# Side-chain choices in a minibinder against a MarR family regulator

This site on a MarR family transcriptional regulator mixes two kinds of chemistry. Arginines and threonines, which need polar partners when they lose contact with water, lie beside leucines and other greasy side chains that favor burial. A binder has to accommodate both within a few turns of helix.

Target sequence: MSTETGHAGIVHWRRSIWNGTRCQPVLATLRPGELHLRDRSLGSVLRVDPRTVTGRLTRLGTLLLAVDGRRWALVGRGASVSPSPSAEQHRVLEQAGPGTAAAGGLMDTLLNDGALALMRDWHTRLADAGARLR

The starting design, a helical minibinder of 94 residues: SVPAAKRQLRRYIRQFQALARVVLALLFRAKRRGSSQETIQNAEDVIFYLRGVAIALKETVAGNESEQSLEAKVAFSREFVAFTRRFRRRMRAQ

Structure prediction before any mutation:
Amino acid sequence: MSTETGHAGIVHWRRSIWNGTRCQPVLATLRPGELHLRDRSLGSVLRVDPRTVTGRLTRLGTLLLAVDGRRWALVGRGASVSPSPSAEQHRVLEQAGPGTAAAGGLMDTLLNDGALALMRDWHTRLADAGARLR
Amino acid sequence: SVPAAKRQLRRYIRQFQALARVVLALLFRAKRRGSSQETIQNAEDVIFYLRGVAIALKETVAGNESEQSLEAKVAFSREFVAFTRRFRRRMRAQ
């Protein structure tokens, strides 16, 4: 084991409200100088230096990112109609250390335990990595 | 009681669905009027969670949760309705 791969986790990409609550699971990895989102086949959908990212965390737990003129909405949980993370994504994720599944506020109790807390954690990590977030 | 709490949650489900339709109409109006991207994003976010909460509550009502758990979700639903109504008022004022 030569080096730590950084922080990793599954977040859910809300591409459009026209898909109802259906989201696409993406594997997010964060290393110094690199935020990388990969789809269910580990195909790269976003790979950028976090220092080029701006955004905000909404009151309801959506992490809204802007980079290179594109916008991204990431949530901690997709609805039950969303595809599950793939075996390929899980294999990469299994290298991750313990998650920060702390009990969240009332929204986390209802929507899914830890979803808001998960997105708060990503917000903090991205800000620490140089993103300009509100 | 369990049945009374479930009846309350069923009423909230209908309210969330109705509110989602109203906020969606306000989103279309905001887009036509050229409202800020933040306003549009906030409306999309509220719609997403209204629909998500409605789905989660339907699963809760169909399940076997304790009265205490159901009552906590009733209290949450009351707060979320109030939040959404304040959001709706702000959007209508724009």

The binder's second helix supplies most of the starting contacts, with additions from the first and third. Each variant is made from the best design so far and compared with it, and mutations are always in the binder. All structures and binding effects described here are computed predictions, not measurements.

1. The first variant has methionine in place of Val46 and proline in place of Phe48, both in helix 2. Val46 only grazes target Leu60, while Phe48 lies against target Arg14, Thr21, Cys23 and Val75. In silico, affinity falls far below that of the starting design. No reliable bound structure emerges. Proline removes the ring and tends to break helices, a likely explanation, although the methionine may contribute.

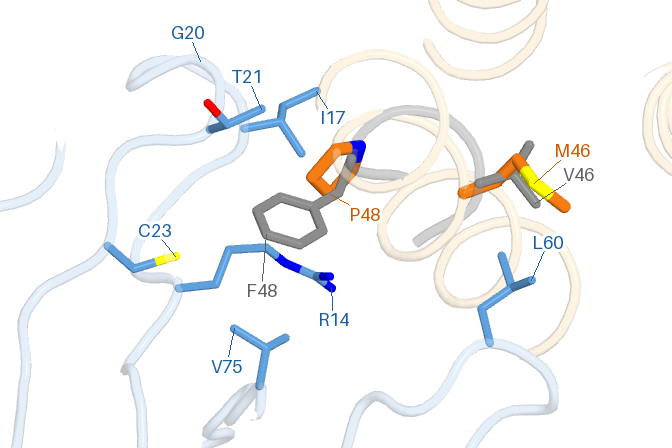
Proline in place of Phe48 and methionine in place of Val46, overlaid on the earlier pose near target Arg14, Thr21, Cys23, Leu60 and Val75, with old side chains gray, new ones orange and target residues blue. Throughout, dashed lines are the polar contacts of just the one model drawn; the text counts only contacts that most of the models share.

2. This variant has phenylalanine in place of Tyr49, a helix 2 residue that rests on target Leu60 and hydrogen-bonds to that residue's backbone and to Thr62. The binder gains predicted affinity, and the mutation is carried forward. Phe49 gives up both hydrogen bonds and contacts target Leu60 and Met107. Nonpolar packing probably matters more here than the hydroxyl, whose bonds may do no more than repay the cost of leaving water.

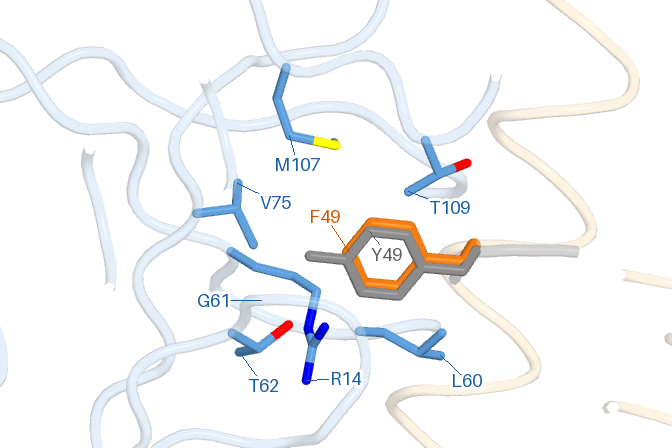
Phenylalanine in place of Tyr49, beside target Leu60, Thr62 and Met107.

3. Next come tyrosine in place of Asp45 and isoleucine in place of Phe48. Asp45, in helix 2, forms a salt bridge with target Arg14, hydrogen-bonds to Thr58 and Thr62, and touches Leu60; Phe48 covers the neighboring patch. The pair appears highly detrimental to predicted binding. The variant cannot be placed on the target with confidence. Lost polar bonds, crowding by tyrosine and loss of the flat ring at position 48 could each be responsible.

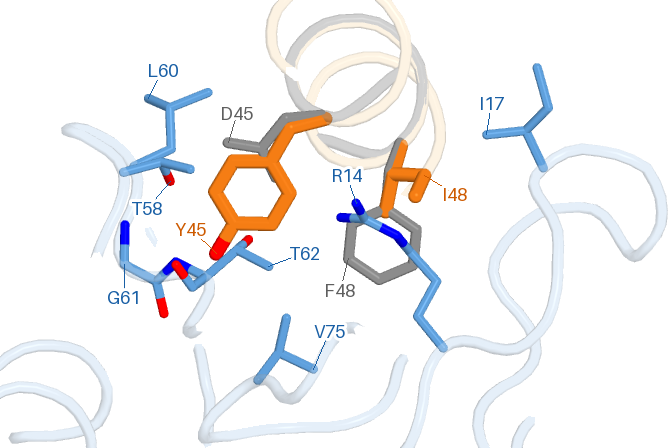
Tyrosine in place of Asp45 and isoleucine in place of Phe48, overlaid on the earlier pose near target Arg14, Thr58, Thr62 and Val75.

4. Here the binder has asparagine in place of Asp45, the partner of target Arg14, and methionine in place of Lys73, which reaches target Leu110 from helix 3. Computed affinity declines steeply relative to the best design so far. The bound arrangement is uncertain. Asparagine keeps aspartate's size without its charge, which suggests that the salt bridge matters, but the effect of Met73 cannot be separated out.

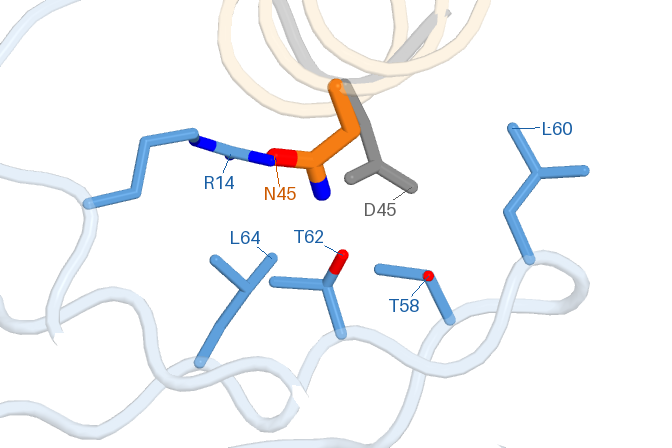
Asparagine in place of Asp45, overlaid on the earlier pose near target Arg14, Thr58 and Thr62.

5. This variant combines leucine in place of Glu44 with valine in place of Phe83. Glu44 leans on target Ile17 from helix 2, and Phe83 covers target Arg59 and Leu60 from helix 3. The binder is predicted to lose much of its affinity. There is no dependable pose to inspect. Valine may be too short to replace the ring, or the glutamate's charge may be useful near this arginine-rich surface.

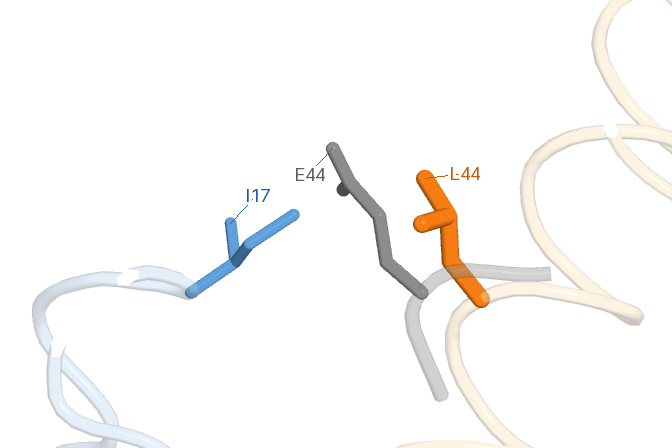
Leucine in place of Glu44, next to target Ile17.

6. Tyrosine in place of Asp45 now comes with lysine in place of Arg51. Asp45 bonds to target Arg14, Thr58 and Thr62, while Arg51, farther along helix 2, hydrogen-bonds to the backbone of target Ile17. The combination appears severely detrimental to modelled binding. No trustworthy complex results. The tyrosine shared with variant 3 is a plausible cause, though the shorter lysine could also miss the backbone bond.

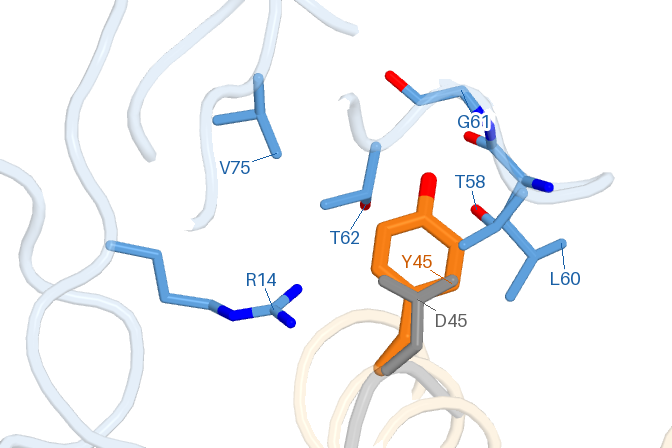
Tyrosine in place of Asp45, overlaid on the earlier pose near target Arg14, Thr58, Leu60 and Thr62.

7. The mutations are glutamine in place of Asp45, again at the target's arginine and threonine cluster, and threonine in place of Val53, which touches target Leu110 from helix 2. In silico, affinity drops far below that of the best design so far. The new contacts cannot be assigned reliably. Glutamine is neutral and longer than aspartate, and threonine brings a hydroxyl to a greasy contact, so both may be mismatched.

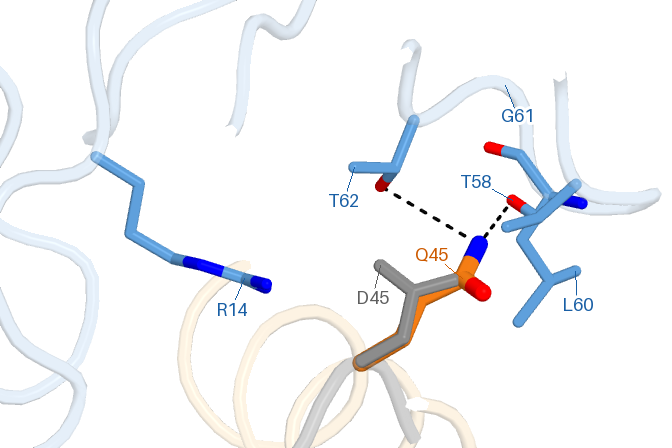
Glutamine in place of Asp45, with target Arg14, Thr58 and Thr62.

8. This variant has aspartate in place of Gln41, which lies on target Leu64 from helix 2, and alanine in place of Phe76, which lies on target Leu110 from helix 3. The binder gains predicted affinity, and both mutations join Phe49 in the best design so far. Asp41 forms a salt bridge with target Arg71, and Ala76 fits against target Thr109 and Leu110. Binder Leu24, Val53 and Ala56 pick up contacts with target Trp18, Met107 and Leu111, respectively, while binder Leu57 and Lys73 leave Leu110. The benefit may come from the new charge pair, from a small side chain letting the helices settle differently, or from both.

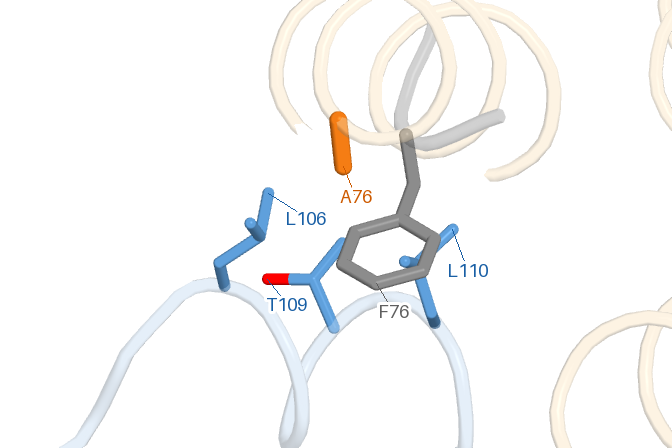
Alanine in place of Phe76, facing target Leu106, Thr109 and Leu110.

9. Tyrosine returns in place of Phe49, whose ring now contacts target Leu60, Met107 and Leu111. The mutation appears inconsequential for predicted binding, and Phe49 stays. Tyrosine keeps those contacts and hydrogen-bonds to target Thr62 and the Gly61 backbone, while binder Asp45 loses touch with target Leu60. Again the hydroxyl brings no net benefit, but phenylalanine's advantage in variant 2 seems to depend on the surrounding interface.

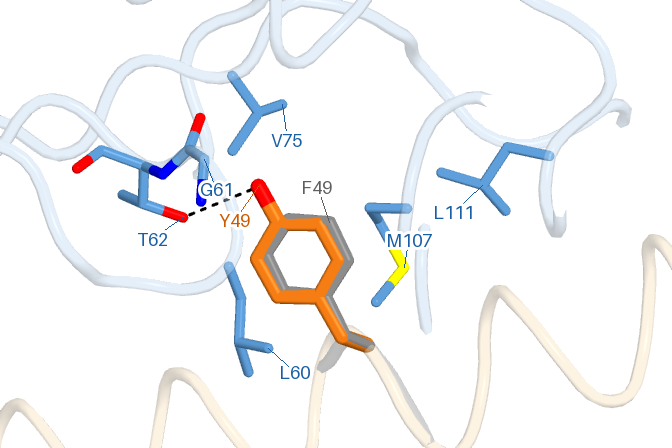
Tyrosine in place of Phe49, among target Leu60, Gly61, Thr62, Met107 and Leu111.

10. The same position receives histidine in place of Phe49, facing the same three nonpolar target residues. Computed affinity is on par with the best design so far, which is retained. Histidine contacts target Leu60 and Met107 but not Leu111, and binder Asp45 again slips off Leu60. A ring covering Leu60 and Met107 may be enough, even a smaller and more polar one.

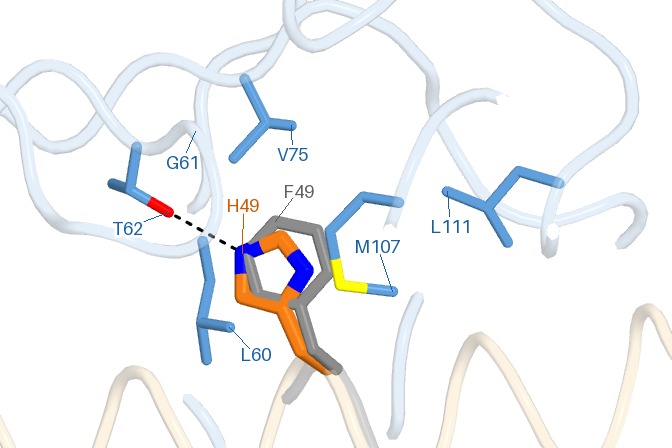
Histidine in place of Phe49, near target Leu60, Met107 and Leu111.

11. The only mutation is valine in place of Asp45, the residue that links target Arg14, Thr58 and Thr62. The binder loses predicted affinity. Valine sits against target Thr58, Leu60, Thr62 and Leu64 but makes none of the polar bonds, and binder Glu44 takes up a salt bridge with Arg14. This variant isolates position 45, and it suggests that neither nonpolar contact nor a neighboring charge replaces a carboxylate that satisfies all three partners.

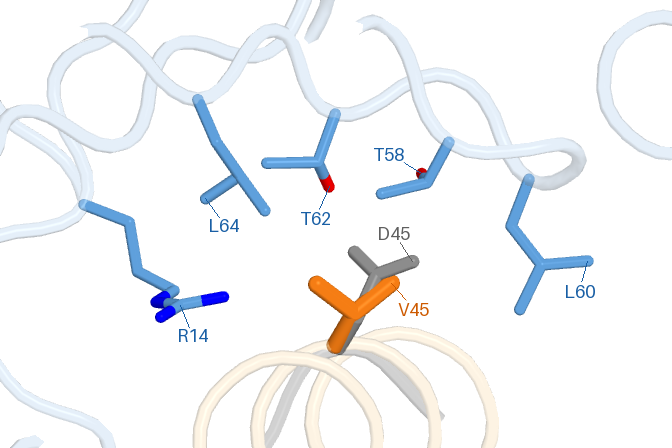
Valine in place of Asp45, with target Arg14, Thr58, Leu60, Thr62 and Leu64.

12. Helix 2 takes glutamine in place of Asn42 and leucine in place of Phe48. Asn42 hydrogen-bonds to target Arg56, and Phe48 spans target Arg14, Thr21, Cys23 and Val75. The pair appears strongly detrimental to modelled binding. Gln42 hardly reaches Arg56, and Leu48 keeps Arg14 but trades the other partners for Ile17 and Gly20. Binder Leu24 and Glu38 lose their packing against target Trp18 and Arg56, and binder Arg51 loses its backbone bond. Either mutation could be loosening the fit well beyond its own position.

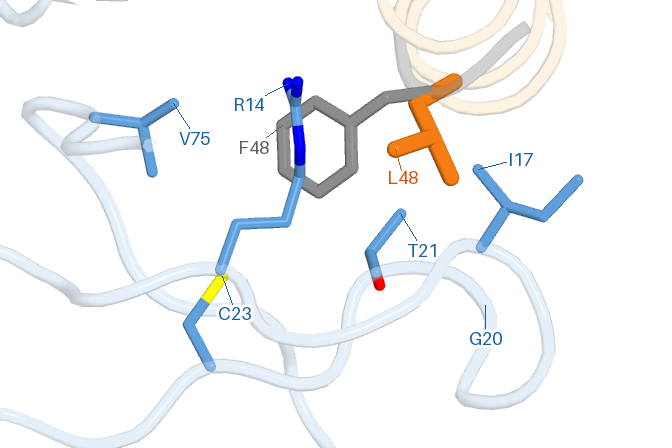
Leucine in place of Phe48, near target Arg14, Ile17, Gly20, Thr21, Cys23 and Val75.

13. This variant has tyrosine in place of Asn42 and phenylalanine in place of Glu44, which contact target Arg56 and Ile17, respectively. In silico, affinity declines sharply relative to the best design so far. Tyr42 lies on target Thr58 with no bond to Arg56, and Phe44 spreads over target Arg14, Ser16 and Ile17. Binder Leu24, Glu38 and Asp45 each lose a packing contact. The bulky rings may gain their contacts at the expense of the surrounding fit.

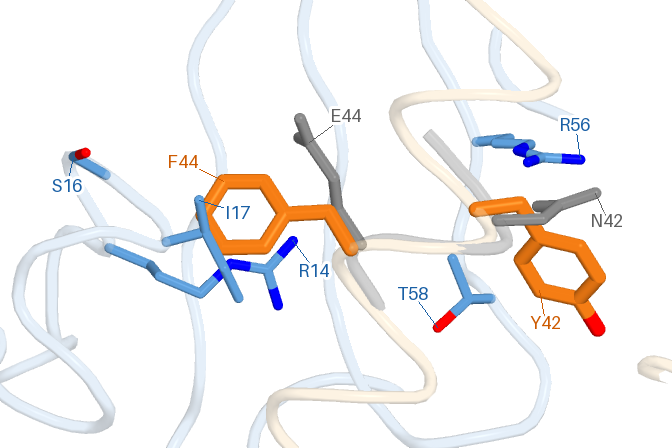
Tyrosine in place of Asn42 and phenylalanine in place of Glu44, with target Arg14, Ser16, Ile17, Arg56 and Thr58.

14. Late in helix 2, the binder has arginine in place of Ala56 and leucine in place of Glu59. Ala56 touches target Leu111, while Glu59 only brushes target Arg77 and Ser80. The variant keeps its predicted affinity, and neither mutation is adopted. Arg56 still contacts Leu111 but approaches the like charge of Arg77, and Leu59 has no lasting partner. This edge of the interface is probably open enough to tolerate both.

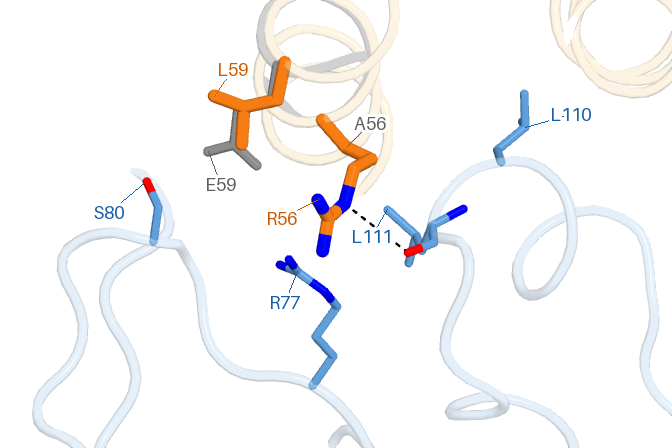
Arginine in place of Ala56 and leucine in place of Glu59, near target Arg77, Ser80 and Leu111.

15. Tyrosine in place of Asn42, the partner of target Arg56, is paired with tyrosine in place of Phe48, the ring over target Arg14, Thr21, Cys23 and Val75. Together they appear detrimental to predicted binding. Tyr42 hydrogen-bonds to Arg56, and Tyr48 keeps the ring's contacts while adding a bond to the backbone of target Arg77. Binder Glu38 gains a salt bridge with Arg56, though binder Asp45 leaves target Leu60. These largely favorable contacts do not explain the decline.

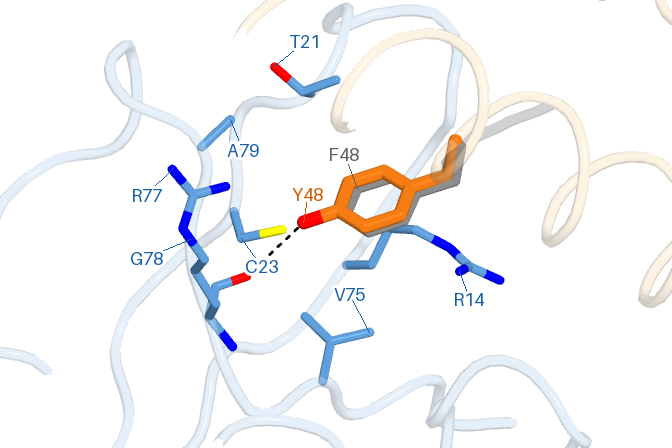
Tyrosine in place of Phe48, with target Arg14, Thr21, Cys23, Val75 and Arg77.

16. Helix 3 takes tyrosine in place of Phe83, which covers target Arg59 and Leu60. Computed affinity is level with the best design so far, so Phe83 remains. Tyrosine keeps both contacts, binder Glu79 gains a salt bridge with Arg59, and binder Arg51 meets target Thr21. The shared ring probably does the useful work, with little added by the hydroxyl.

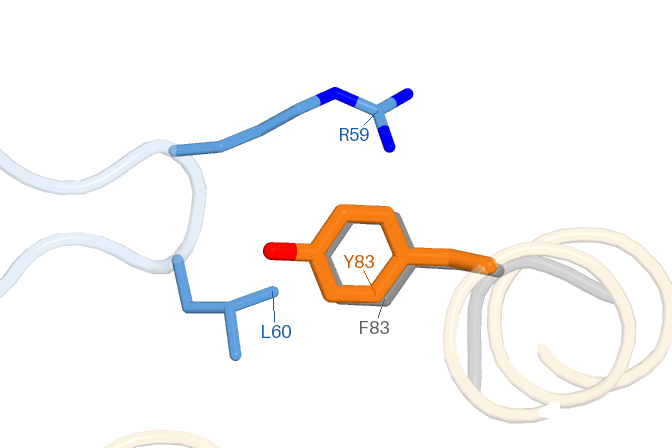
Tyrosine in place of Phe83, against target Arg59 and Leu60.

17. Helix 1 takes tyrosine in place of Leu27, which makes only glancing contact with target Ile17. The binder is predicted to keep its affinity, and the mutation is not carried forward. Tyr27 lies more fully against Ile17, while binder Leu24 loses target Trp18. One peripheral contact may simply offset the other.

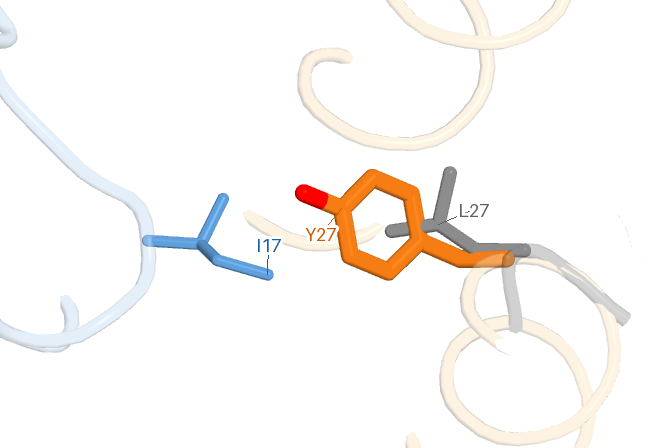
Tyrosine in place of Leu27, beside target Ile17.

18. This variant has leucine in place of Asp45, which bonds to target Arg14, Thr58 and Thr62, and arginine in place of Phe83, which rests on target Arg59 and Leu60. The pair appears highly detrimental to predicted binding. No credible pose is found. Leucine cannot make the carboxylate's bonds, and arginine would bring positive charge near Arg59, so both may contribute.

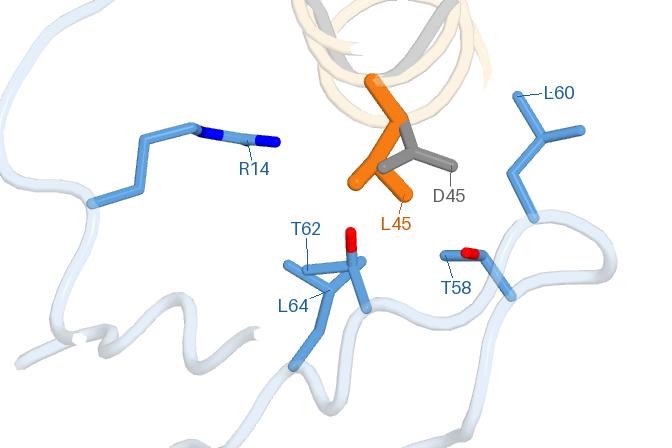
Leucine in place of Asp45, overlaid on the earlier pose near target Arg14, Thr58, Thr62 and Leu64.

The best design overall is variant 8, with aspartate in place of Gln41, phenylalanine in place of Tyr49 and alanine in place of Phe76. Its predicted binding is far better than that of the starting design, and its interface is modelled with confidence.

Final sequence: SVPAAKRQLRRYIRQFQALARVVLALLFRAKRRGSSQETIDNAEDVIFFLRGVAIALKETVAGNESEQSLEAKVAASREFVAFTRRFRRRMRAQ

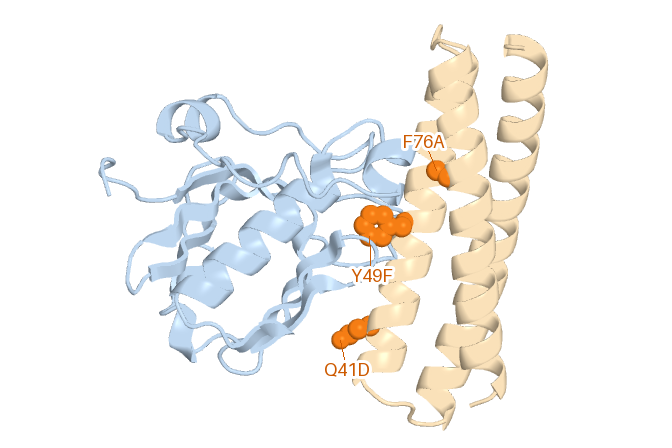
The whole final complex, with the target pale blue, the binder pale orange and the side chains that differ from the start as orange spheres.

The predictions favor a binder whose second helix offers acidic side chains to the target's arginines. The clearest case is Asp45, facing target Arg14, Thr58 and Thr62: every variant that replaces it fares worse, although only valine is tested alone. In the best design, binder Glu38, Asp41 and Asn42 extend this polar face to target Arg134, Arg71 and Arg56, respectively. Asp41 is favored jointly with a small alanine at position 76, against target Thr109 and Leu110.

For packing, the predictions favor phenylalanine at binder position 48, over target Arg14, Thr21, Cys23 and Val75, though all the evidence comes from paired mutations. Position 49 suits a ring against target Leu60 and Met107, with phenylalanine, tyrosine and histidine comparable in the final setting. Position 83 accepts phenylalanine or tyrosine over target Arg59 and Leu60, and positions 27, 56 and 59 tolerate the changes tried. The main thing to avoid is losing the carboxylate at position 45. With less certainty, the predictions also argue against proline within helix 2, non-aromatic residues at 48 or 83, and larger or greasier side chains at 42 and 44.